# Fitting an antibody to a Cytophagales CaMKII association-domain protein

How do you grip a surface where aromatic rings and greasy side chains lie beside charges and exposed backbone? A binder has to cover the oily parts while giving polar groups a partner in place of the water they lose. That is the problem posed by our target, a Cytophagales protein containing a calcium/calmodulin-dependent protein kinase II (CaMKII) association domain.

Target sequence: MKIVLLGVAVWLGTVTGSLAQSDQEAIKQVLRDETEGFFKRDKARWAGAWAHKPYVHFAANLYGGDFMLIKGWNNLEKQFANQFKSSKLTDKVTVQNANYTIHQNGSMAFVTYDQTLLDSHGKTTSKESRVLEKLDGRWKIINVVALTNLKDFGLAQQAK

Starting antibody Fv: VH: EVQLQQSGVELVRAGSSVKMSCKASGYTFIFSQFNWVKQRPGQGLEWIGYNNYVTGSAAYNEKFKGKTTLTVDKSSSTAYMQLRSLTSEDSAVYFCARLDYDGSPFFKTYWGQGTTLTVSS VL: DIQMTQIPSSLSASLGDRVSISCRASQDIYNHLNWYQQKPDGTIKLLIYFAKFLSSGVPSRFSGSGSGTDYSLTISNLEQEDIATYFCQQLLSRPYTFGGGTKLEIK

Co-folded model of the target and the binder:
Amino acid sequence: MKIVLLGVAVWLGTVTGSLAQSDQEAIKQVLRDETEGFFKRDKARWAGAWAHKPYVHFAANLYGGDFMLIKGWNNLEKQFANQFKSSKLTDKVTVQNANYTIHQNGSMAFVTYDQTLLDSHGKTTSKESRVLEKLDGRWKIINVVALTNLKDFGLAQQAK
Amino acid sequence: EVQLQQSGVELVRAGSSVKMSCKASGYTFIFSQFNWVKQRPGQGLEWIGYNNYVTGSAAYNEKFKGKTTLTVDKSSSTAYMQLRSLTSEDSAVYFCARLDYDGSPFFKTYWGQGTTLTVSS
Amino acid sequence: DIQMTQIPSSLSASLGDRVSISCRASQDIYNHLNWYQQKPDGTIKLLIYFAKFLSSGVPSRFSGSGSGTDYSLTISNLEQEDIATYFCQQLLSRPYTFGGGTKLEIK
Repeated sequence: MKIVLLGVAVWLGTVTGSLAQSDQEAIKQVLRDETEGFFKRDKARWAGAWAHKPYVHFAANLYGGDFMLIKGWNNLEKQFANQFKSSKLTDKVTVQNANYTIHQNGSMAFVTYDQTLLDSHGKTTSKESRVLEKLDGRWKIINVVALTNLKDFGLAQQAK
Repeated sequence: EVQLQQSGVELVRAGSSVKMSCKASGYTFIFSQFNWVKQRPGQGLEWIGYNNYVTGSAAYNEKFKGKTTLTVDKSSSTAYMQLRSLTSEDSAVYFCARLDYDGSPFFKTYWGQGTTLTVSS
Repeated sequence: DIQMTQIPSSLSASLGDRVSISCRASQDIYNHLNWYQQKPDGTIKLLIYFAKFLSSGVPSRFSGSGSGTDYSLTISNLEQEDIATYFCQQLLSRPYTFGGGTKLEIK
């Protein structure tokens, strides 16, 4: 099969590069789907980004200096259930991911990136670490570490 | 809308214990803290501590550590505060206040109506 | 511990006045500050969160301002229902300390 994309032909080197680039774009989209689904309260989109496996892992810093750790899809879905019960969105959140580093090895990918969340209150930044696994031809999240810069909220006041 | 309903007035003897409750209606964000606040008659507000909703873990003001035990029952969205070894210094109104992150760590707070505790000798 | 100094401790003003209440933190709190109103019957509600954002259902005559260590609550066009005690609270670092309160009375 030959794919012509703005003068790009599919060769051994280009095919490898095009497939690697396609995987990277698919990975980035899964990462956006997880975060955008969460904030838009779109459970299907959020859940579709995750592997539904007992070995998934979510970790985040909490306000007040505590940490949250959730192991397993069933626990993660249960703990997050209330996020998706809102009948109305009261604020729009724009998700901006940047500065990706993607290390792919076969069906596994380790990704770090910067995340900015923008809403009517200003911006919130975090350092994100994600692990994904390719399952049945689709990339799925298996690990999240989200480290939010809690002092950014002083800077967010300047946006209004 | 989130509403916090606290348990009723308590009149108890010195030396005993009391456990009061704070029930949330509506939904609870995964990033919620159930805070407790003391107000003695004619006095200001004093922060006691909180439970993290998702973990159930508690954090205490050192001043109240040893005096209080804070717990949460996620299935009923109810926070509890137990006060022990009661003295007249514990006579106060006790408020619960739920601190929510509304998609960002901006601290919307919902207050209960308060529980009046009177400790008699 | 972060100390919160609130002034004045009491305030007497006329209907229609503009009043301001000051809250000073012992260190930078990065706008992690809420303002509360306690009515004479003892009920408490949130007025302002994150130093400047108006809570749902709060009249626009209430406003919050400030940064760093210095924060203010302003009530413009004072109304009878504004008779209350007002508290600030910092939420940056445990223990989450309150200001001493400002009792507002109408002349």

Every structure and binding outcome here comes from computation, and nothing has been measured. Numbering runs sequentially along each chain. Antibody residues are marked VH or VL, and unmarked residues belong to the target.

## VL Tyr49Gly/Arg94Glu

Framework residue VL Tyr49 rests against His121 and hydrogen-bonds to it. In CDR-L3, VL Arg94 bonds to the Gly64 backbone and forms a salt bridge with Asp66. Is this mutant predicted to bind more strongly or more weakly than the start?

Result: Far more weakly. No reliable bound structure emerges. Removing a ring and placing a negative charge near Asp66 could both hurt, but their effects cannot be separated. The start remains the working design.

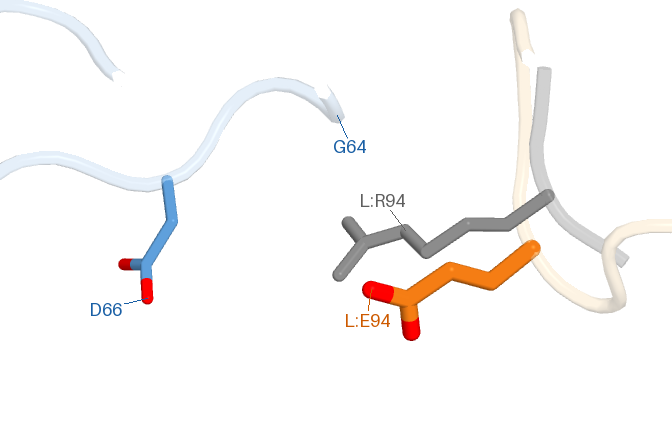
VL Arg94Glu beside Gly64 and Asp66, with the old side chain gray, the new one orange and target residues blue. In every panel, a dashed line is a polar contact in that particular model; the discussion ignores those that don't recur across predictions.

## VH Tyr53Asp

VH Tyr53, in CDR-H2, only grazes Asn82. Does aspartate here do anything to predicted binding?

Result: Not really, it's neutral. The aspartate finds no lasting partner. VH Ile30 gains contact with Gln83, while hydrogen bonds from VH Thr28 to Asn82 and VH Gln33 to Tyr63 disappear. The ring seems dispensable, but the substitution is not kept.

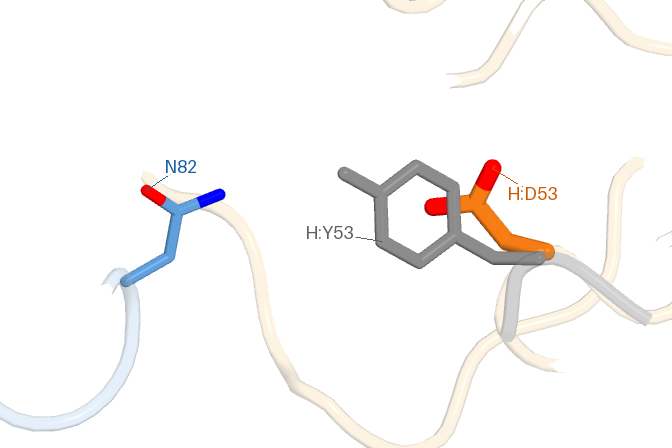
VH Tyr53Asp with target Asn82.

## VH Asn52Pro/VL Phe53Val

VH Asn52 in CDR-H2 hydrogen-bonds to Asp66, and VL Phe53 in CDR-L2 leans on His121. Do these substitutions make the modelled antibody stick better?

Result: No, predicted binding gets worse. The antibody's placement becomes uncertain. Proline cannot donate a hydrogen bond and valine covers less surface than phenylalanine, so either could be responsible.

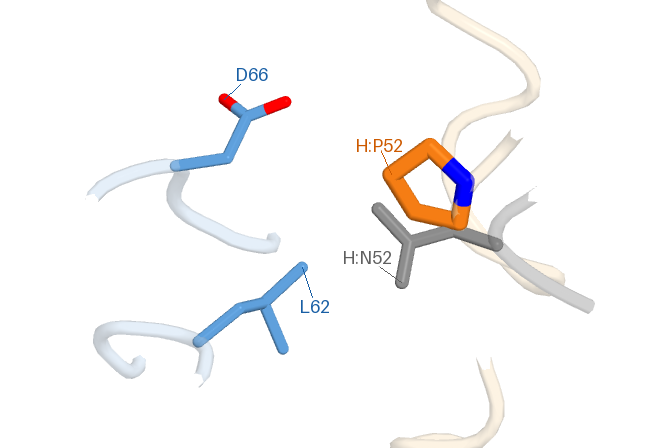
VH Asn52Pro with target Leu62 and Asp66.

## VH Asn52Tyr

Here a large aromatic side chain replaces the amide that bonds to Asp66. True or false: this boosts predicted affinity.

Result: False; it stays level. The tyrosine lies against Leu62 and Asp66 and hydrogen-bonds to the Tyr63 backbone, plausibly making up for the lost bond. The working design keeps asparagine.

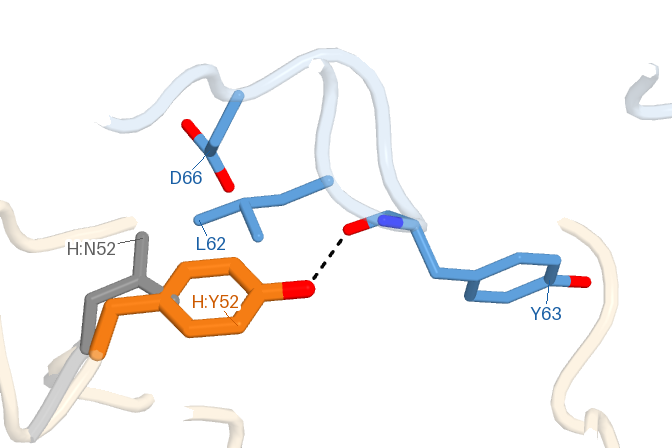
VH Asn52Tyr with target Leu62, Tyr63 and Asp66.

## VL Phe53Thr

This substitution exchanges the CDR-L2 ring beside His121 for a small polar side chain. How does the mutant compare with the working design?

Result: It is predicted to bind worse. There is no trustworthy pose to inspect, but this single change suggests that covering His121 with a ring is useful, which also fits the earlier valine mutant.

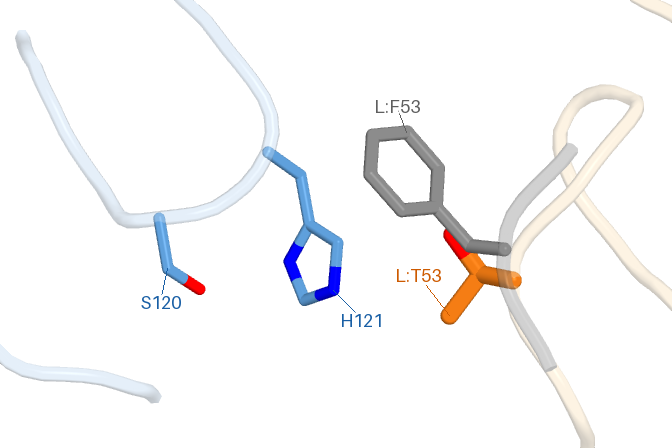
VL Phe53Thr with target Ser120 and His121.

## VH Tyr53His

Histidine puts a smaller ring where VH Tyr53 brushes Asn82. Is the target predicted to be held more firmly?

Result: No, just as firmly. Histidine makes no persistent contact, although VH Phe29 and VH Ile30 now meet Gln83. As with aspartate, the position appears to matter little, and the working design is unchanged.

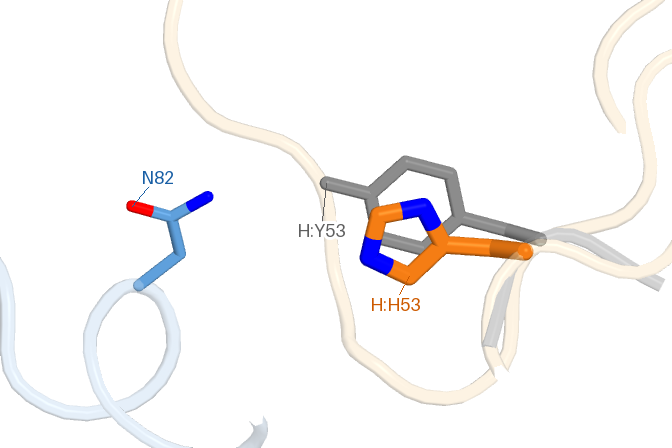
VH Tyr53His with target Asn82.

## VL His32Phe/Arg94Leu

VL His32 in CDR-L1 touches Tyr63 and hydrogen-bonds to it, while VL Arg94 holds Gly64 and Asp66. Should we expect a stronger binder or a weaker one?

Result: A far weaker one, by prediction. No convincing complex forms in the model. Neither new side chain can hydrogen-bond, and leucine has no charge to offer Asp66. Lost polar pairing is a likely cause, though each substitution's share is unknown.

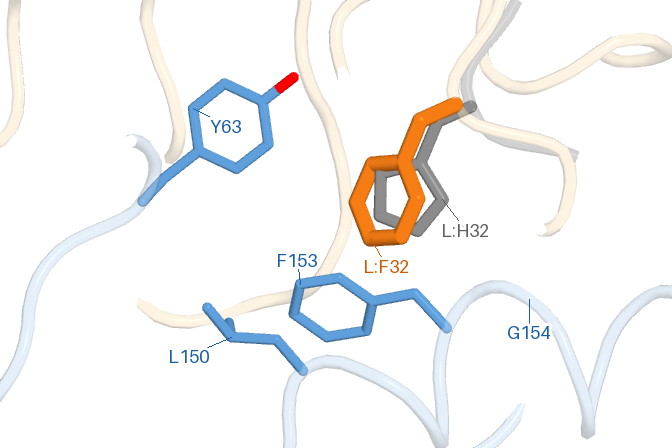
VL His32Phe with target Tyr63, Leu150, Phe153 and Gly154.

## VL Tyr96Trp

VL Tyr96 in CDR-L3 only just reaches Tyr63 and Gly64. Does tryptophan change computed binding at all?

Result: Yes, it strengthens it. The larger ring settles against both residues, probably filling space that tyrosine leaves open. The pose also shifts: VH Tyr27 moves from Ser86 to Lys85, and VH Phe29 and VH Ile30 meet Gln83. This becomes the working design.

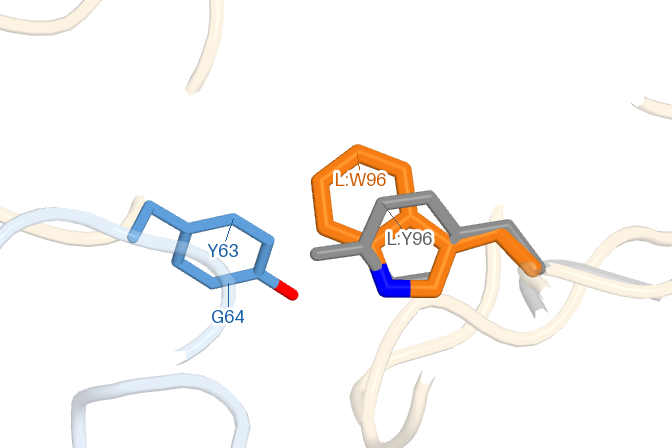
VL Tyr96Trp with target Tyr63 and Gly64.

## VH Phe29Leu

VH Phe29 in CDR-H1 now sits against Gln83 and Leu89. Does leucine help the antibody stick better?

Result: Yes, predicted binding improves. Leucine retains the Gln83 contact, and the neighbouring VH Ile30 backbone gains a hydrogen bond to that residue. The smaller side chain may let the loop seat more closely. The substitution is carried forward.

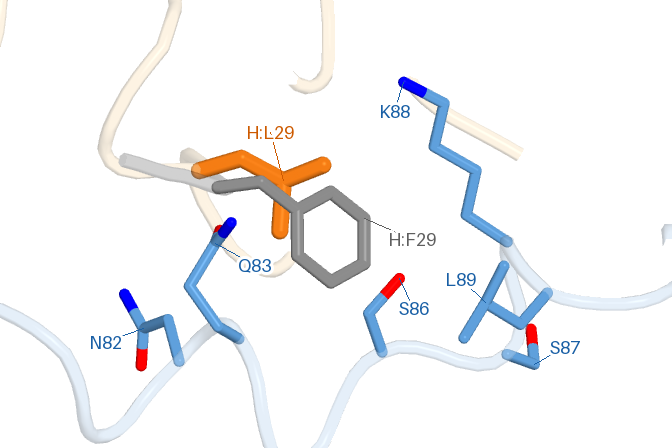
VH Phe29Leu with target residues including Asn82, Gln83, Ser86 and Leu89.

## VH Phe106Tyr/VL Lys52Arg

VH Phe106 in CDR-H3 contacts His121 and Phe153, whereas VL Lys52 in CDR-L2 has no regular partner. True or false: this pair raises predicted affinity.

Result: False; it stays level. The tyrosine keeps His121 but loses Phe153, and the arginine merely skims His121 and Gln157. These conservative changes seem to add little overall, and the pair is set aside.

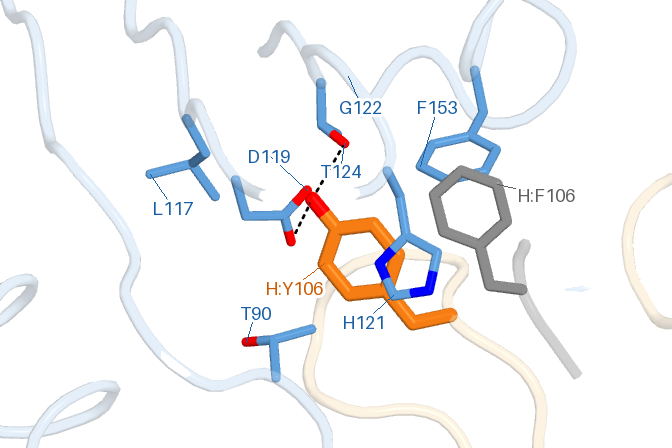
VH Phe106Tyr with target residues including Asp119, His121, Thr124 and Phe153.

## VH Phe106Tyr/Lys108Ala

The same ring change beside His121 and Phe153 now comes with trimming VH Lys108, a CDR-H3 residue without stable target contacts. How does this mutant compare with the working design?

Result: It is predicted to bind better. Tyrosine touches Leu89 and His121, while alanine stays out of contact. Removing the lysine might alter the loop's shape or charge favorably, but the contacts don't settle this, and alanine is not tested alone. Both substitutions join the working design.

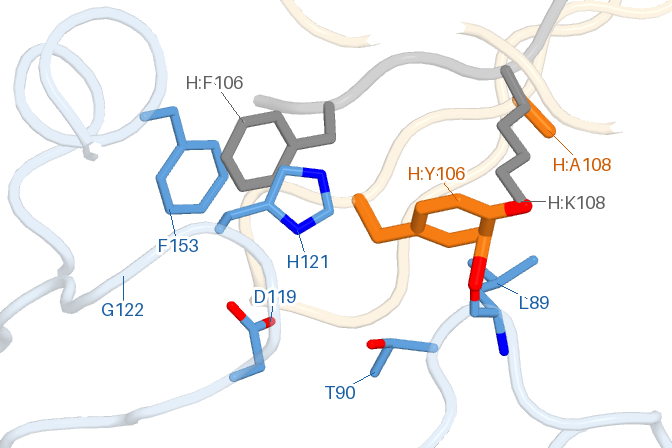
VH Phe106Tyr/Lys108Ala with target residues including Leu89, His121 and Phe153.

## VH Tyr27Lys/VL Tyr49Leu

VH Tyr27 in CDR-H1 lies across Asn82, Lys85 and Ser86, and VL Tyr49 gives His121 a ring and a hydrogen bond. Is the target expected to be bound more firmly after these substitutions?

Result: No, far less firmly in the prediction. Lysine makes only glancing contact with Asn82 and Ser86, and leucine lets go of His121. Among other rearrangements, the VH Ile30 bond to Gln83 vanishes. Losing either ring could contribute, and the pair is discarded.

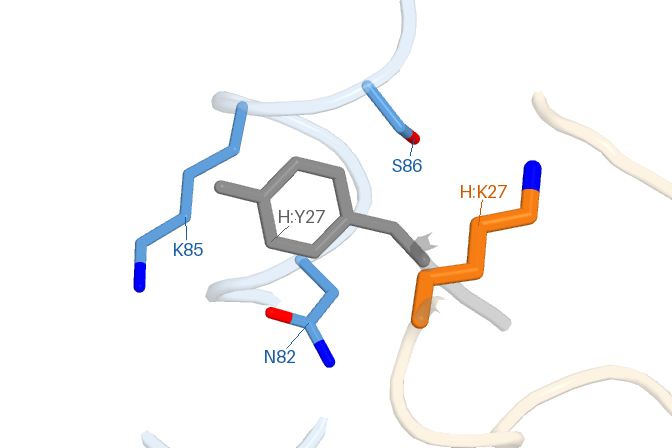
VH Tyr27Lys with target Asn82, Lys85 and Ser86.

## VH Gln33Ile

VH Gln33 in CDR-H1 hydrogen-bonds to the Tyr63 backbone. Which better describes the isoleucine mutant, a stronger predicted binder or a weaker one?

Result: A far weaker one. Isoleucine does not engage the target, and the VL His32 bond to Tyr63 and VL Arg94 salt bridge to Asp66 also go. The VH Tyr53Asp mutant loses the glutamine's bond without penalty, so the wider disruption, perhaps caused by isoleucine's branched shape, is the likelier explanation. Glutamine stays.

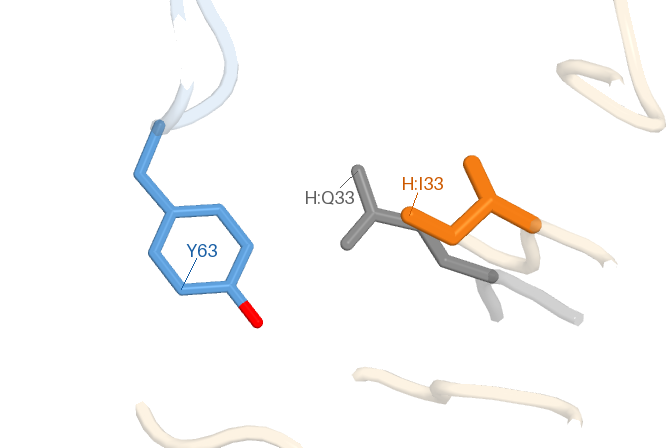
VH Gln33Ile with target Tyr63.

## VH Tyr50Leu

VH Tyr50 in CDR-H2 hydrogen-bonds to Asp66. Does leucine make any difference to modelled binding?

Result: Not really, it's neutral. Leucine scarcely reaches Asp66, and VH Val54 picks up contact with Ile70. The aspartate's other partners, VH Asn52 and VL Arg94, may suffice. The working design keeps tyrosine.

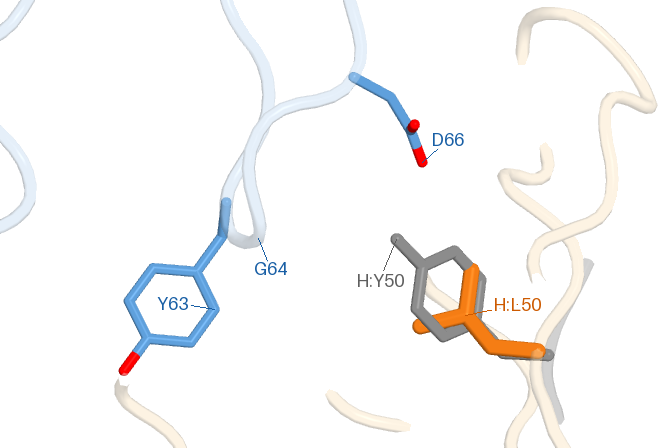
VH Tyr50Leu with target Tyr63, Gly64 and Asp66.

## VH Phe29Leu/Phe106Tyr/Lys108Ala with VL Tyr96Trp

The best design overall combines these substitutions. It is predicted to bind far better than the start, and its interface is modelled with confidence.

Final sequence: VH: EVQLQQSGVELVRAGSSVKMSCKASGYTLIFSQFNWVKQRPGQGLEWIGYNNYVTGSAAYNEKFKGKTTLTVDKSSSTAYMQLRSLTSEDSAVYFCARLDYDGSPYFATYWGQGTTLTVSS VL: DIQMTQIPSSLSASLGDRVSISCRASQDIYNHLNWYQQKPDGTIKLLIYFAKFLSSGVPSRFSGSGSGTDYSLTISNLEQEDIATYFCQQLLSRPWTFGGGTKLEIK

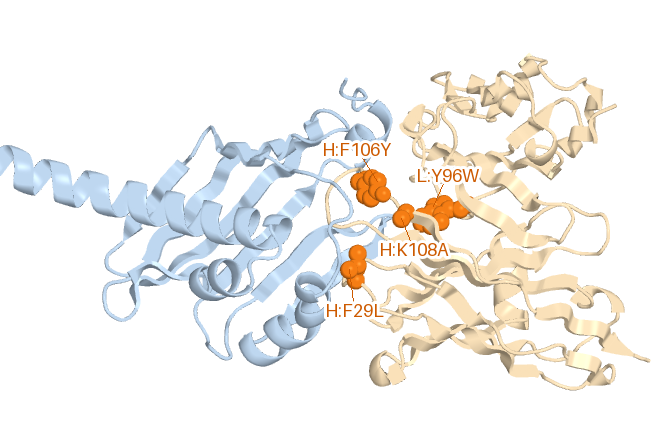
The whole final complex, with the target pale blue, the binder pale orange and side chains that differ from the start as orange spheres.

## What this target wants

The predictions favor surrounding Tyr63, Gly64 and Asp66 with both rings and polar partners. VL Trp96, VH Tyr101 and VH Phe107 supply aromatic surface, VH Gln33 and VL His32 supply hydrogen bonds, and VL Arg94 answers the negative charge.

Around His121, they favor aromatic side chains: VL Tyr49, VL Phe53 and VH Tyr106, the last adopted together with VH Ala108. Along the stretch from Asn82 to Ser86, the preferred design keeps VH Tyr27 and uses the smaller VH Leu29.

The clearest changes to avoid are isoleucine at VH Gln33 and a small polar residue at VL Phe53. Paired substitutions also caution, less directly, against removing the charge of VL Arg94, the polarity of VL His32 or the rings of VH Tyr27 and VL Tyr49. There is more freedom in CDR-H2, where VH Tyr50Leu, VH Asn52Tyr and both replacements of VH Tyr53 leave predicted binding about level, so a hydrogen bond in a model is not always one the design needs.